Side-chain swaps in a minibinder against Permianibacter aggregans hemoglobin

The binder covered a face of Permianibacter aggregans hemoglobin formed by several helices and a long loop, where aliphatic and aromatic side chains lay among polar and charged ones. All structures and binding effects were predicted from modelled interfaces, and none was measured.

Target sequence: MTNACAATGNVLAEKLGRERVARIVHHFYARVREHPRLKVPFLQHVQDWPQHEAIISHFWWVMLGGEKYLDYRYALPSKHHEAGFTPELLQDWLALFNSTLADFLDDEDRAAWMVHAERIGQSLMHFHHHPPSALLLGNLAKEL

Starting 67-residue binder: LNYLYRMVRRVKNKEDLEEALEAMEEALRERGLSEEYIKEIIKIIRSMEDLENQKTLVKIFRFFLLN

Backbone model:
């Protein structure tokens, strides 16, 4: 391994592969649709589950260090009907995501992926109690 | 766009982050975002104290707005 090894040797996305990332995301959203609290905002706002899962699989792939493979362009944000996020829903989301990862990954890889999810959660929690000066962050959070 | 993604991955300190933010500002302008929106995005990122959280926010905005 030469120059590609330095770029991919420690990259979780490449260790897992695109199919495994997509499978995990698929099973996560299957669990979201059955979760008594999380299902409510997601069923209200997700209209095309296969498309949503494809976009979010790509998101996690890139977050885990993968090279992008879709030319998806997110439309410039517009204010949709606000479903709202709450600290309680965020904790439900993180717990469900963590338990889903635990079913598919060893503890090292689960923990490594959860670092990214927890950092996203910290950012959302930080801005939850401030005047929403960034509608963009709130709108993007609904996509996750 | 791949250049910006790789630049963010290599950020190791706040000076590197500022360089990445400048690149992102230009890309957002080219996308057509107003200076008001760009200023707000940068403000959000700078309000985080931890460098890794700042990098995470850059990755999120890049993915959804610049993909």
């Amino acid at each position: 391994m030469t120059n590609a090894c330095a770029a991919t040797g420690n990259v979780l996305a490449e260790k897992l592969g695109r199919e495994r990332v997509a499978r995990i995301v698929h099973h996560f959203y299957a669990r979201v649709r059955e979760h008594p609290r999380l299902k409510v905002p997601f069923l209200q706002h997700v209209q095309d589950w296969p498309q949503h899962e494809a976009i979010i699989s790509h998101f996690w792939w890139v977050m885990l260090g993968g090279e992008k493979y879709l030319d998806y362009r997110y439309a410039l944000p517009s204010k949709h009907h606000e479903a709202g996020f709450t600290p309680e829903l965020l904790q439900d989301w993180l717990a469900l995501f963590n338990s889903t990862l635990a079913d598919f990954l060893d503890d090292e890889d689960r923990a490594a992926w959860m670092v990214h999810a927890e950092r996203i959660g910290q950012s959302l929690m930080h801005f939850h109690h401030h005047p929403p000066s960034a509608l963009l962050l709130g709108n993007l959070a609904k996509e996750l | 766009l791949n250049y910006l993604y790789r630049m963010v991955r290599r950020v190791k300190n706040k000076e590197d982050l500022e360089e990445a933010l400048e690149a992102m500002e230009e890309a957002l302008r080219e996308r057509g975002l107003s200076e008001e929106y760009i200023k707000e995005i940068i403000k959000i990122i700078r309000s985080m104290e931890d460098l890794e959280n700042q990098k995470t926010l850059v990755k999120i905005f890049r993915f959804f707005l610049l993909n």

Each candidate carried swaps in the binder and was compared with the baseline, the best design up to that point.

1. The first candidate combined F64S and L65V. Binder Phe64 lay against target Phe59, Tyr74, Leu140 and Glu143, while Leu65 had no lasting contact. With these swaps, predicted binding went down. No reliable pose emerged, plausibly because a small, polar serine could not fill the largely hydrophobic site.

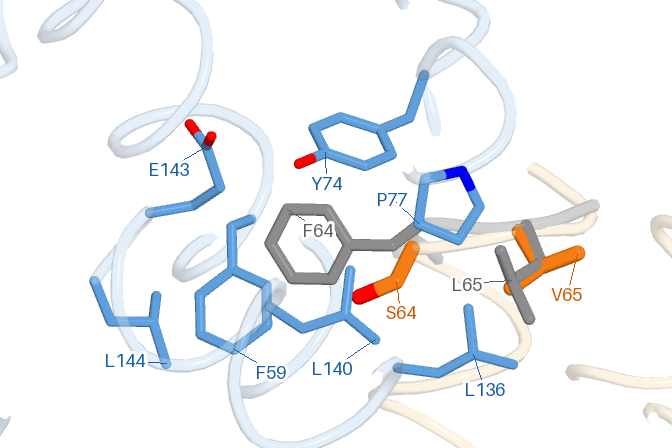
F64S and L65V overlaid on the baseline's pose near target Phe59, Tyr74 and Leu140, with old side chains gray, new ones orange and target residues blue. Here and below, any dashes link polar atoms that lie close in one sampled model; the text goes by what most predictions agree on, which may be fewer bonds.

2. N2W changed a residue that grazed target Glu67 and Lys68, and F64L changed the ring beside target Phe59 and Tyr74. For this candidate, computed binding strength shrank. Its placement was uncertain. Hydrophobicity alone may not have sufficed at position 64, although the tryptophan could also have been responsible.

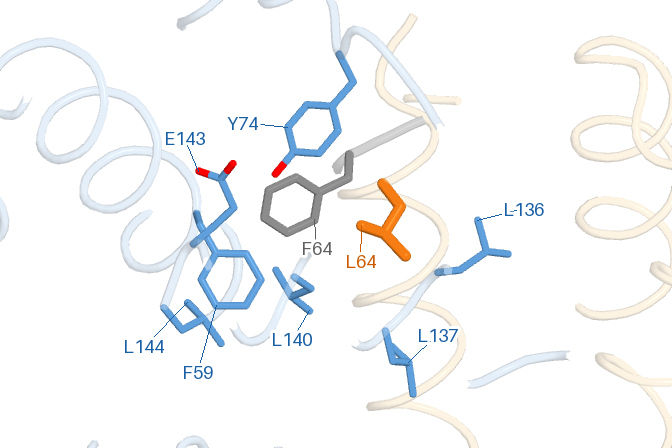
F64L with target Phe59, Tyr74 and Leu140.

3. I60T altered a contact with target Phe59 and Ile120, and L65Y enlarged a residue without a steady partner. Given both, the candidate was expected to far surpass the baseline, and it was carried forward. Thr60 kept target Phe59, while Tyr65 reached target Leu76, Pro77 and Leu140. The ring probably covered unused hydrophobic surface, but neither swap was tested alone.

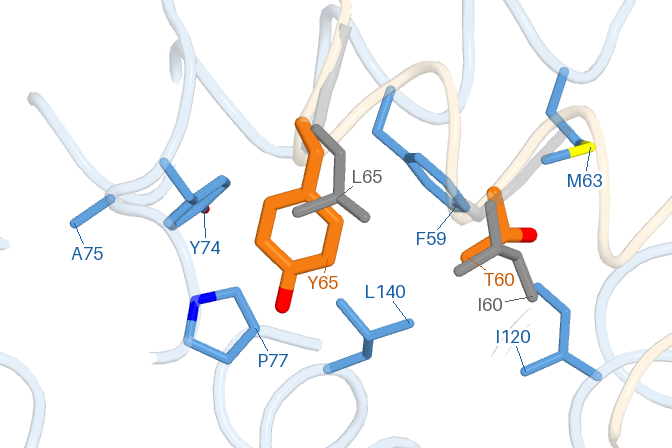
L65Y and I60T with target Phe59, Tyr74, Pro77 and Leu140.

4. Next came L33I, F63L and F64Y. Leu33 touched target Leu76 and Pro77; Phe63 touched target Ile55, His58 and Phe59; Phe64 occupied the site beside target Tyr74. When these swaps were introduced, modelled binding weakened. Tyr64 preserved the old contacts and Leu63 shifted toward target Val62 and Met63. Ile33 lost target Pro77 and binder Glu40 lost its hydrogen bonds to target Ser133, either of which may have mattered.

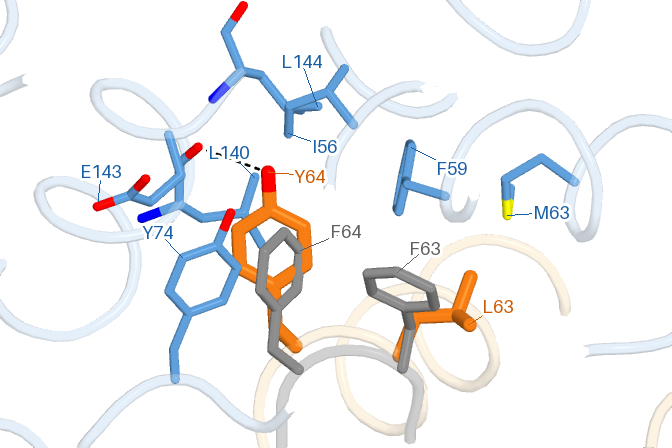
F64Y and F63L with target Phe59, Met63, Tyr74 and Leu140.

5. Y5F and N53Q accompanied F64Y. Tyr5 rested on target Val62, and Asn53 touched target Arg119 and hydrogen-bonded to target Gln122. Against the baseline, this candidate lost heavily on predicted affinity. The swaps were conservative, and without a dependable pose the loss went unexplained.

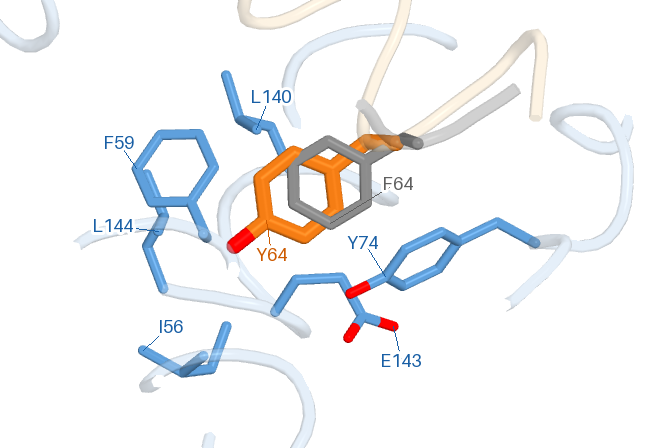
F64Y with target Ile56, Phe59, Tyr74 and Leu140.

6. L17V and I44A were combined with F64Y. Leu17 had no regular target contact, whereas Ile44 met target Phe127, Ser133, Leu136 and Leu137. The combination was likely a large setback. No convincing pose was found; shortening these side chains may have loosened both the binder's fold and its interface.

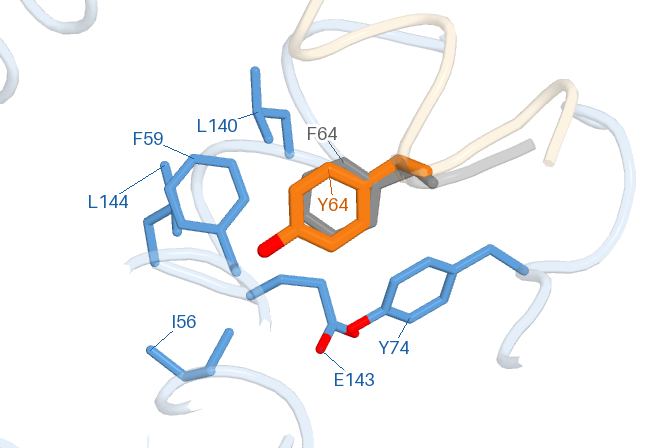
F64Y beside target Phe59, Tyr74 and Glu143.

7. K43A removed a side chain that brushed target Ser133, and F61I replaced a ring lying on target Leu137 and Leu140. With both made, predicted binding fell. Ala43 had no stable contact and Ile61 retained only target Leu137, suggesting that the smaller side chain covered the leucine patch less well.

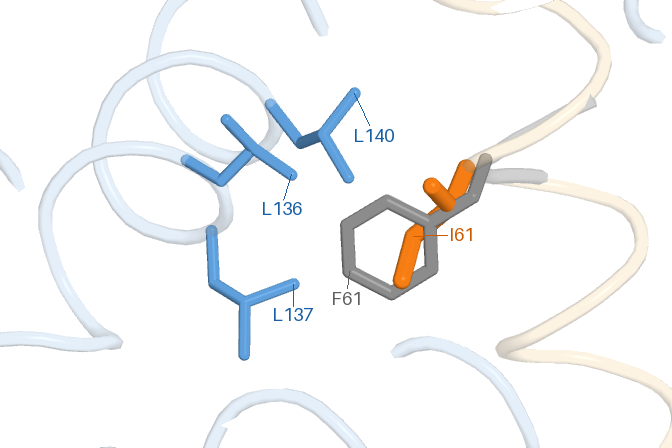
F61I with target Leu136, Leu137 and Leu140.

8. I44A and F64Y were tried as a pair, changing the contacts centred on target Phe127 and Tyr74. Computed binding strength declined. Ala44 held only target Phe127. Tyr64 gained hydrogen bonds to the backbone of target Asn139 and Leu140 but lost target Phe59, so new polar contacts apparently did not repay lost packing. The milder decline than in candidate 6 suggested that L17V had been harmful there.

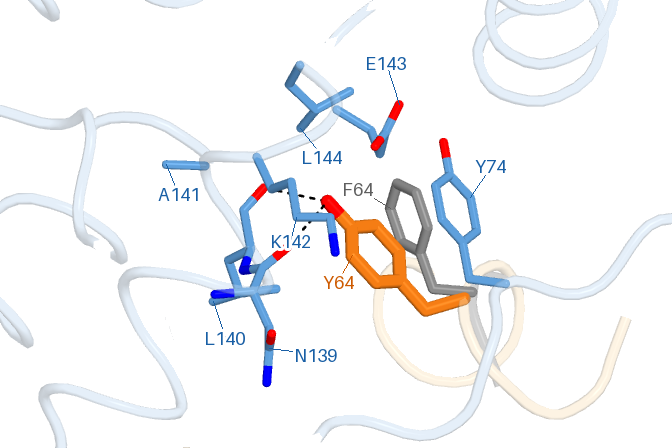
F64Y with target Tyr74, Asn139 and Leu140.

9. The same pair, I44A and F64Y, was joined by K59T, at a lysine resting on target Met63. This candidate was expected to outperform the baseline, and all three swaps were retained. Thr59 still touched target Met63, while binder Asn2 and Arg9 gained hydrogen bonds to target Glu67 and the backbone of target Lys68 and Val62. Comparison with candidate 8 credited K59T in this background; the shorter side chain perhaps let the binder's first helix settle closer.

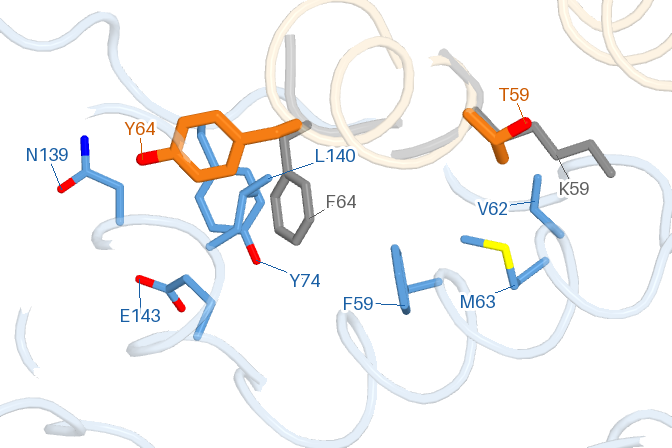
F64Y and K59T with target Phe59, Val62, Met63 and Tyr74.

10. Y37L, N53Q and F63L followed. Tyr37 touched target Pro77, Leu135 and Leu136; Asn53 met target Arg119 and Gln122; Phe63 contacted target Ile55, His58, Phe59 and Tyr74. On their introduction, modelled binding improved greatly, giving a new baseline. Leu37 touched target Ser78, Gln53 target Gln122, and Leu63 target Phe59 and Val62. Binder Tyr64 regained target Phe59 and its backbone hydrogen bond with target Tyr74, so smaller side chains may have allowed better seating, though no swap was isolated.

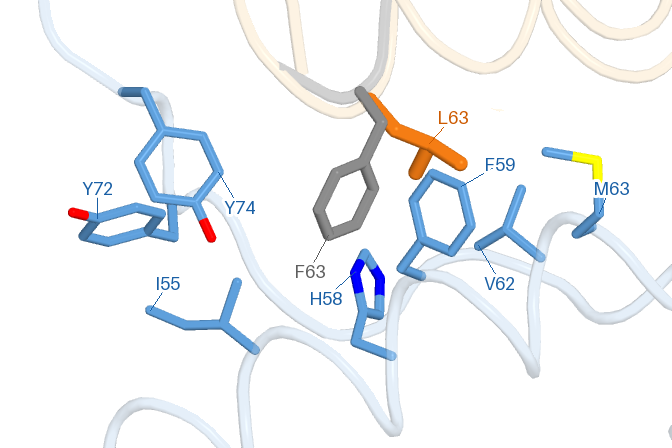
F63L with target His58, Phe59, Val62 and Tyr74.

11. R31F, E40K and N67Y were combined. Arg31 lay near like-charged target Arg73 and hydrogen-bonded to the target Tyr74 backbone; Glu40 touched target Pro132; Asn67 bonded to the backbone of target Leu70 and Tyr72. The candidate lost by a wide margin on predicted affinity. Its pose was unresolved, possibly because hydrogen bonds to the target loop had been sacrificed.

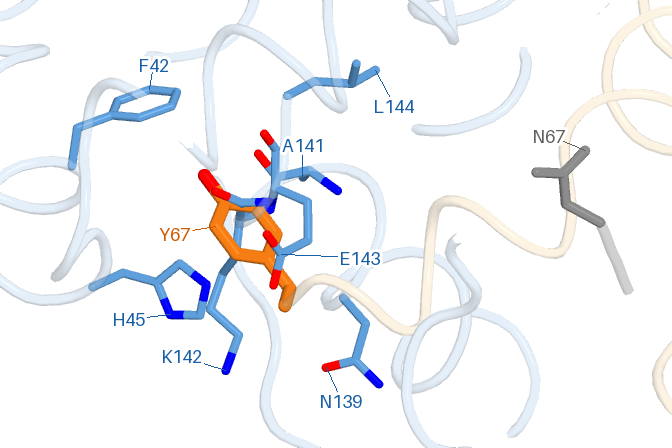
N67Y overlaid on the baseline's pose, with target Asn139, Lys142 and Glu143.

12. R31E reversed the charge beside target Arg73, while L37Y and Q53L changed residues touching target Ser78 and Gln122. Together they were likely a major setback. Glu31 formed a salt bridge with target Arg73 but lost the hydrogen bond to the target Tyr74 backbone. Tyr37 only skimmed target Leu135 and Leu136, and Leu53 met target Arg119 and Gln122. Charge pairing apparently could not offset the other changes.

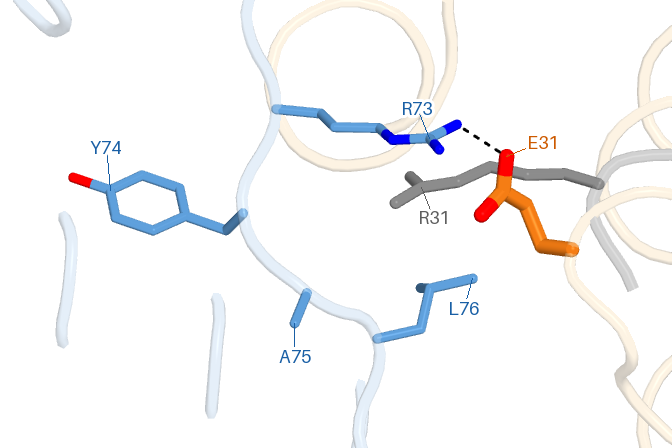
R31E with target Arg73, Tyr74 and Leu76.

13. E40T and Q53L, at contacts with target Pro132 and Gln122, were combined with Y64D, at the ring among target Phe59, Tyr74 and Leu140. Predicted binding dropped sharply. No pose was trustworthy; a short, charged aspartate would be costly to bury there, especially near target Glu143.

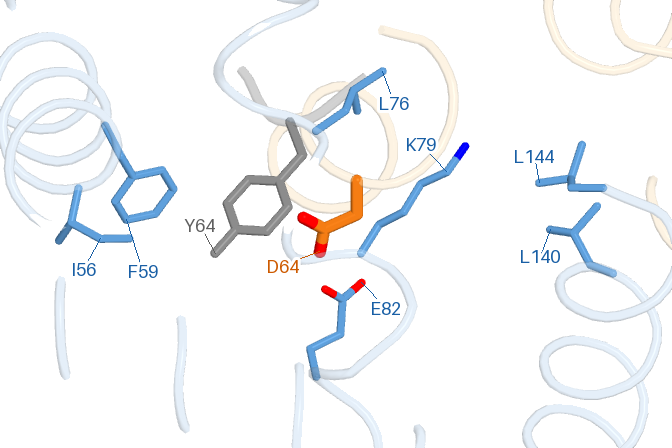
Y64D with target Phe59, Leu76 and Leu140.

14. L33N, L57F and Y65E came next. Leu33 touched target Leu76 and Pro77, Leu57 touched target Ser123 and Phe127, and Tyr65 lay along target Tyr74 to Pro77. Computed binding strength shrank greatly. The binder had no settled placement, perhaps because polar groups now faced a hydrophobic stretch of loop.

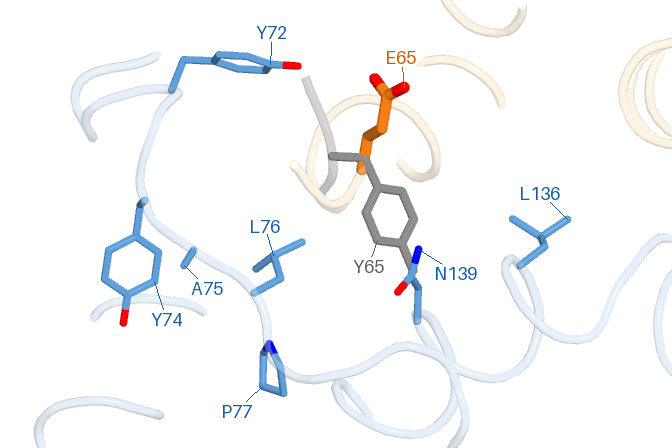
Y65E with target Tyr74, Ala75, Leu76 and Pro77.

15. N2W and T59I were paired. Asn2 by now hydrogen-bonded to target Glu67 and the target Lys68 backbone, and Thr59 touched target Met63. The candidate was expected to fall far short of the baseline. Ile59 kept its contact, but Trp2 scarcely reached target Glu67, pointing to the lost hydrogen bonds as a possible cause.

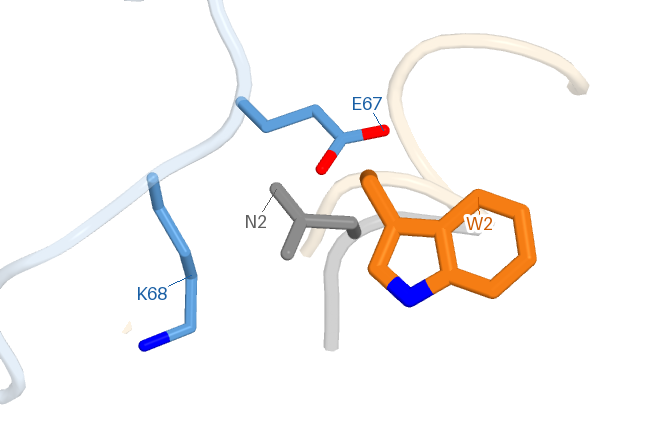
N2W with target Glu67 and Lys68.

16. L57F, F61M and N67Y changed, respectively, contacts with target Ser123 and Phe127, packing on target Leu136 and Leu137, and bonds to the target loop backbone. When they were introduced, modelled binding weakened severely. No firm pose resulted. Crowding at positions 57 or 67 was plausible, as was losing the ring at 61.

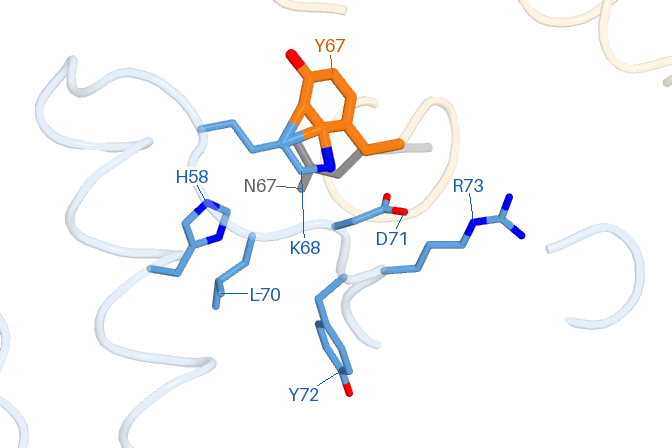
N67Y with target Leu70, Tyr72 and Arg73.

17. K12R, at a position without steady target contact, accompanied L63Q and Y64F. Leu63 touched target Phe59 and Val62, and Tyr64 hydrogen-bonded to the target Leu140 backbone. The candidate lost badly on predicted affinity, and its pose was indeterminate. Because earlier baselines had accommodated Phe64, polar Gln63 against a hydrophobic patch was the likelier cause.

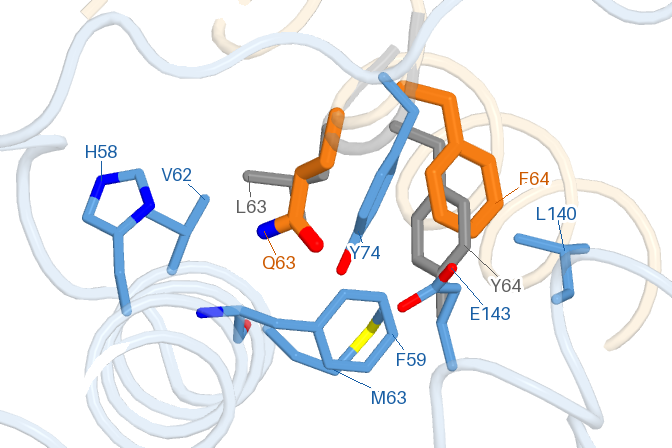
Y64F and L63Q overlaid on the baseline's pose, with target Phe59, Val62, Tyr74 and Leu140.

Candidate 10 was the best overall, with a confidently modelled interface and far stronger predicted binding than the start. It carried Y37L, I44A, N53Q, K59T, I60T, F63L, F64Y and L65Y.

Final binder: LNYLYRMVRRVKNKEDLEEALEAMEEALRERGLSEELIKEIIKAIRSMEDLEQQKTLVTTFRLYYLN

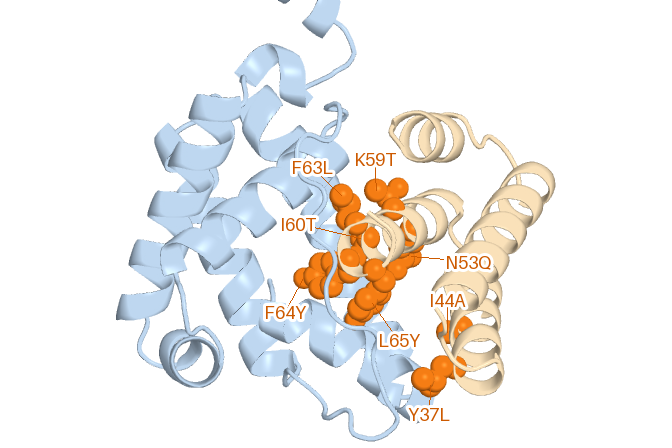
The final complex, with the target pale blue, the binder pale orange and side chains differing from the start as orange spheres.

The predictions favored an interface carried by the binder's last helix. It presented an aromatic ring at 64 to target Phe59, Tyr74 and Leu140, tyrosine at 65 to target Tyr74 through Pro77, and phenylalanine at 61 to target Leu136 and Leu137. Leucines at 57 and 63 and compact threonines at 59 and 60 completed that face, with binder Leu33 covering target Leu76 and Pro77. At the rim, the models favored hydrogen-bonding side chains at binder positions 2, 9, 31 and 67, directed at the target's loop and nearby backbone.

The predictions argued against small or charged residues at 64, polar ones at 33 or 63, glutamate at 65, and bulky rings at 2, 57 or 67. These preferences were inferred from grouped swaps and depended on context: I44A, N53Q, F63L and F64Y each appeared in losing candidates as well as in the best design.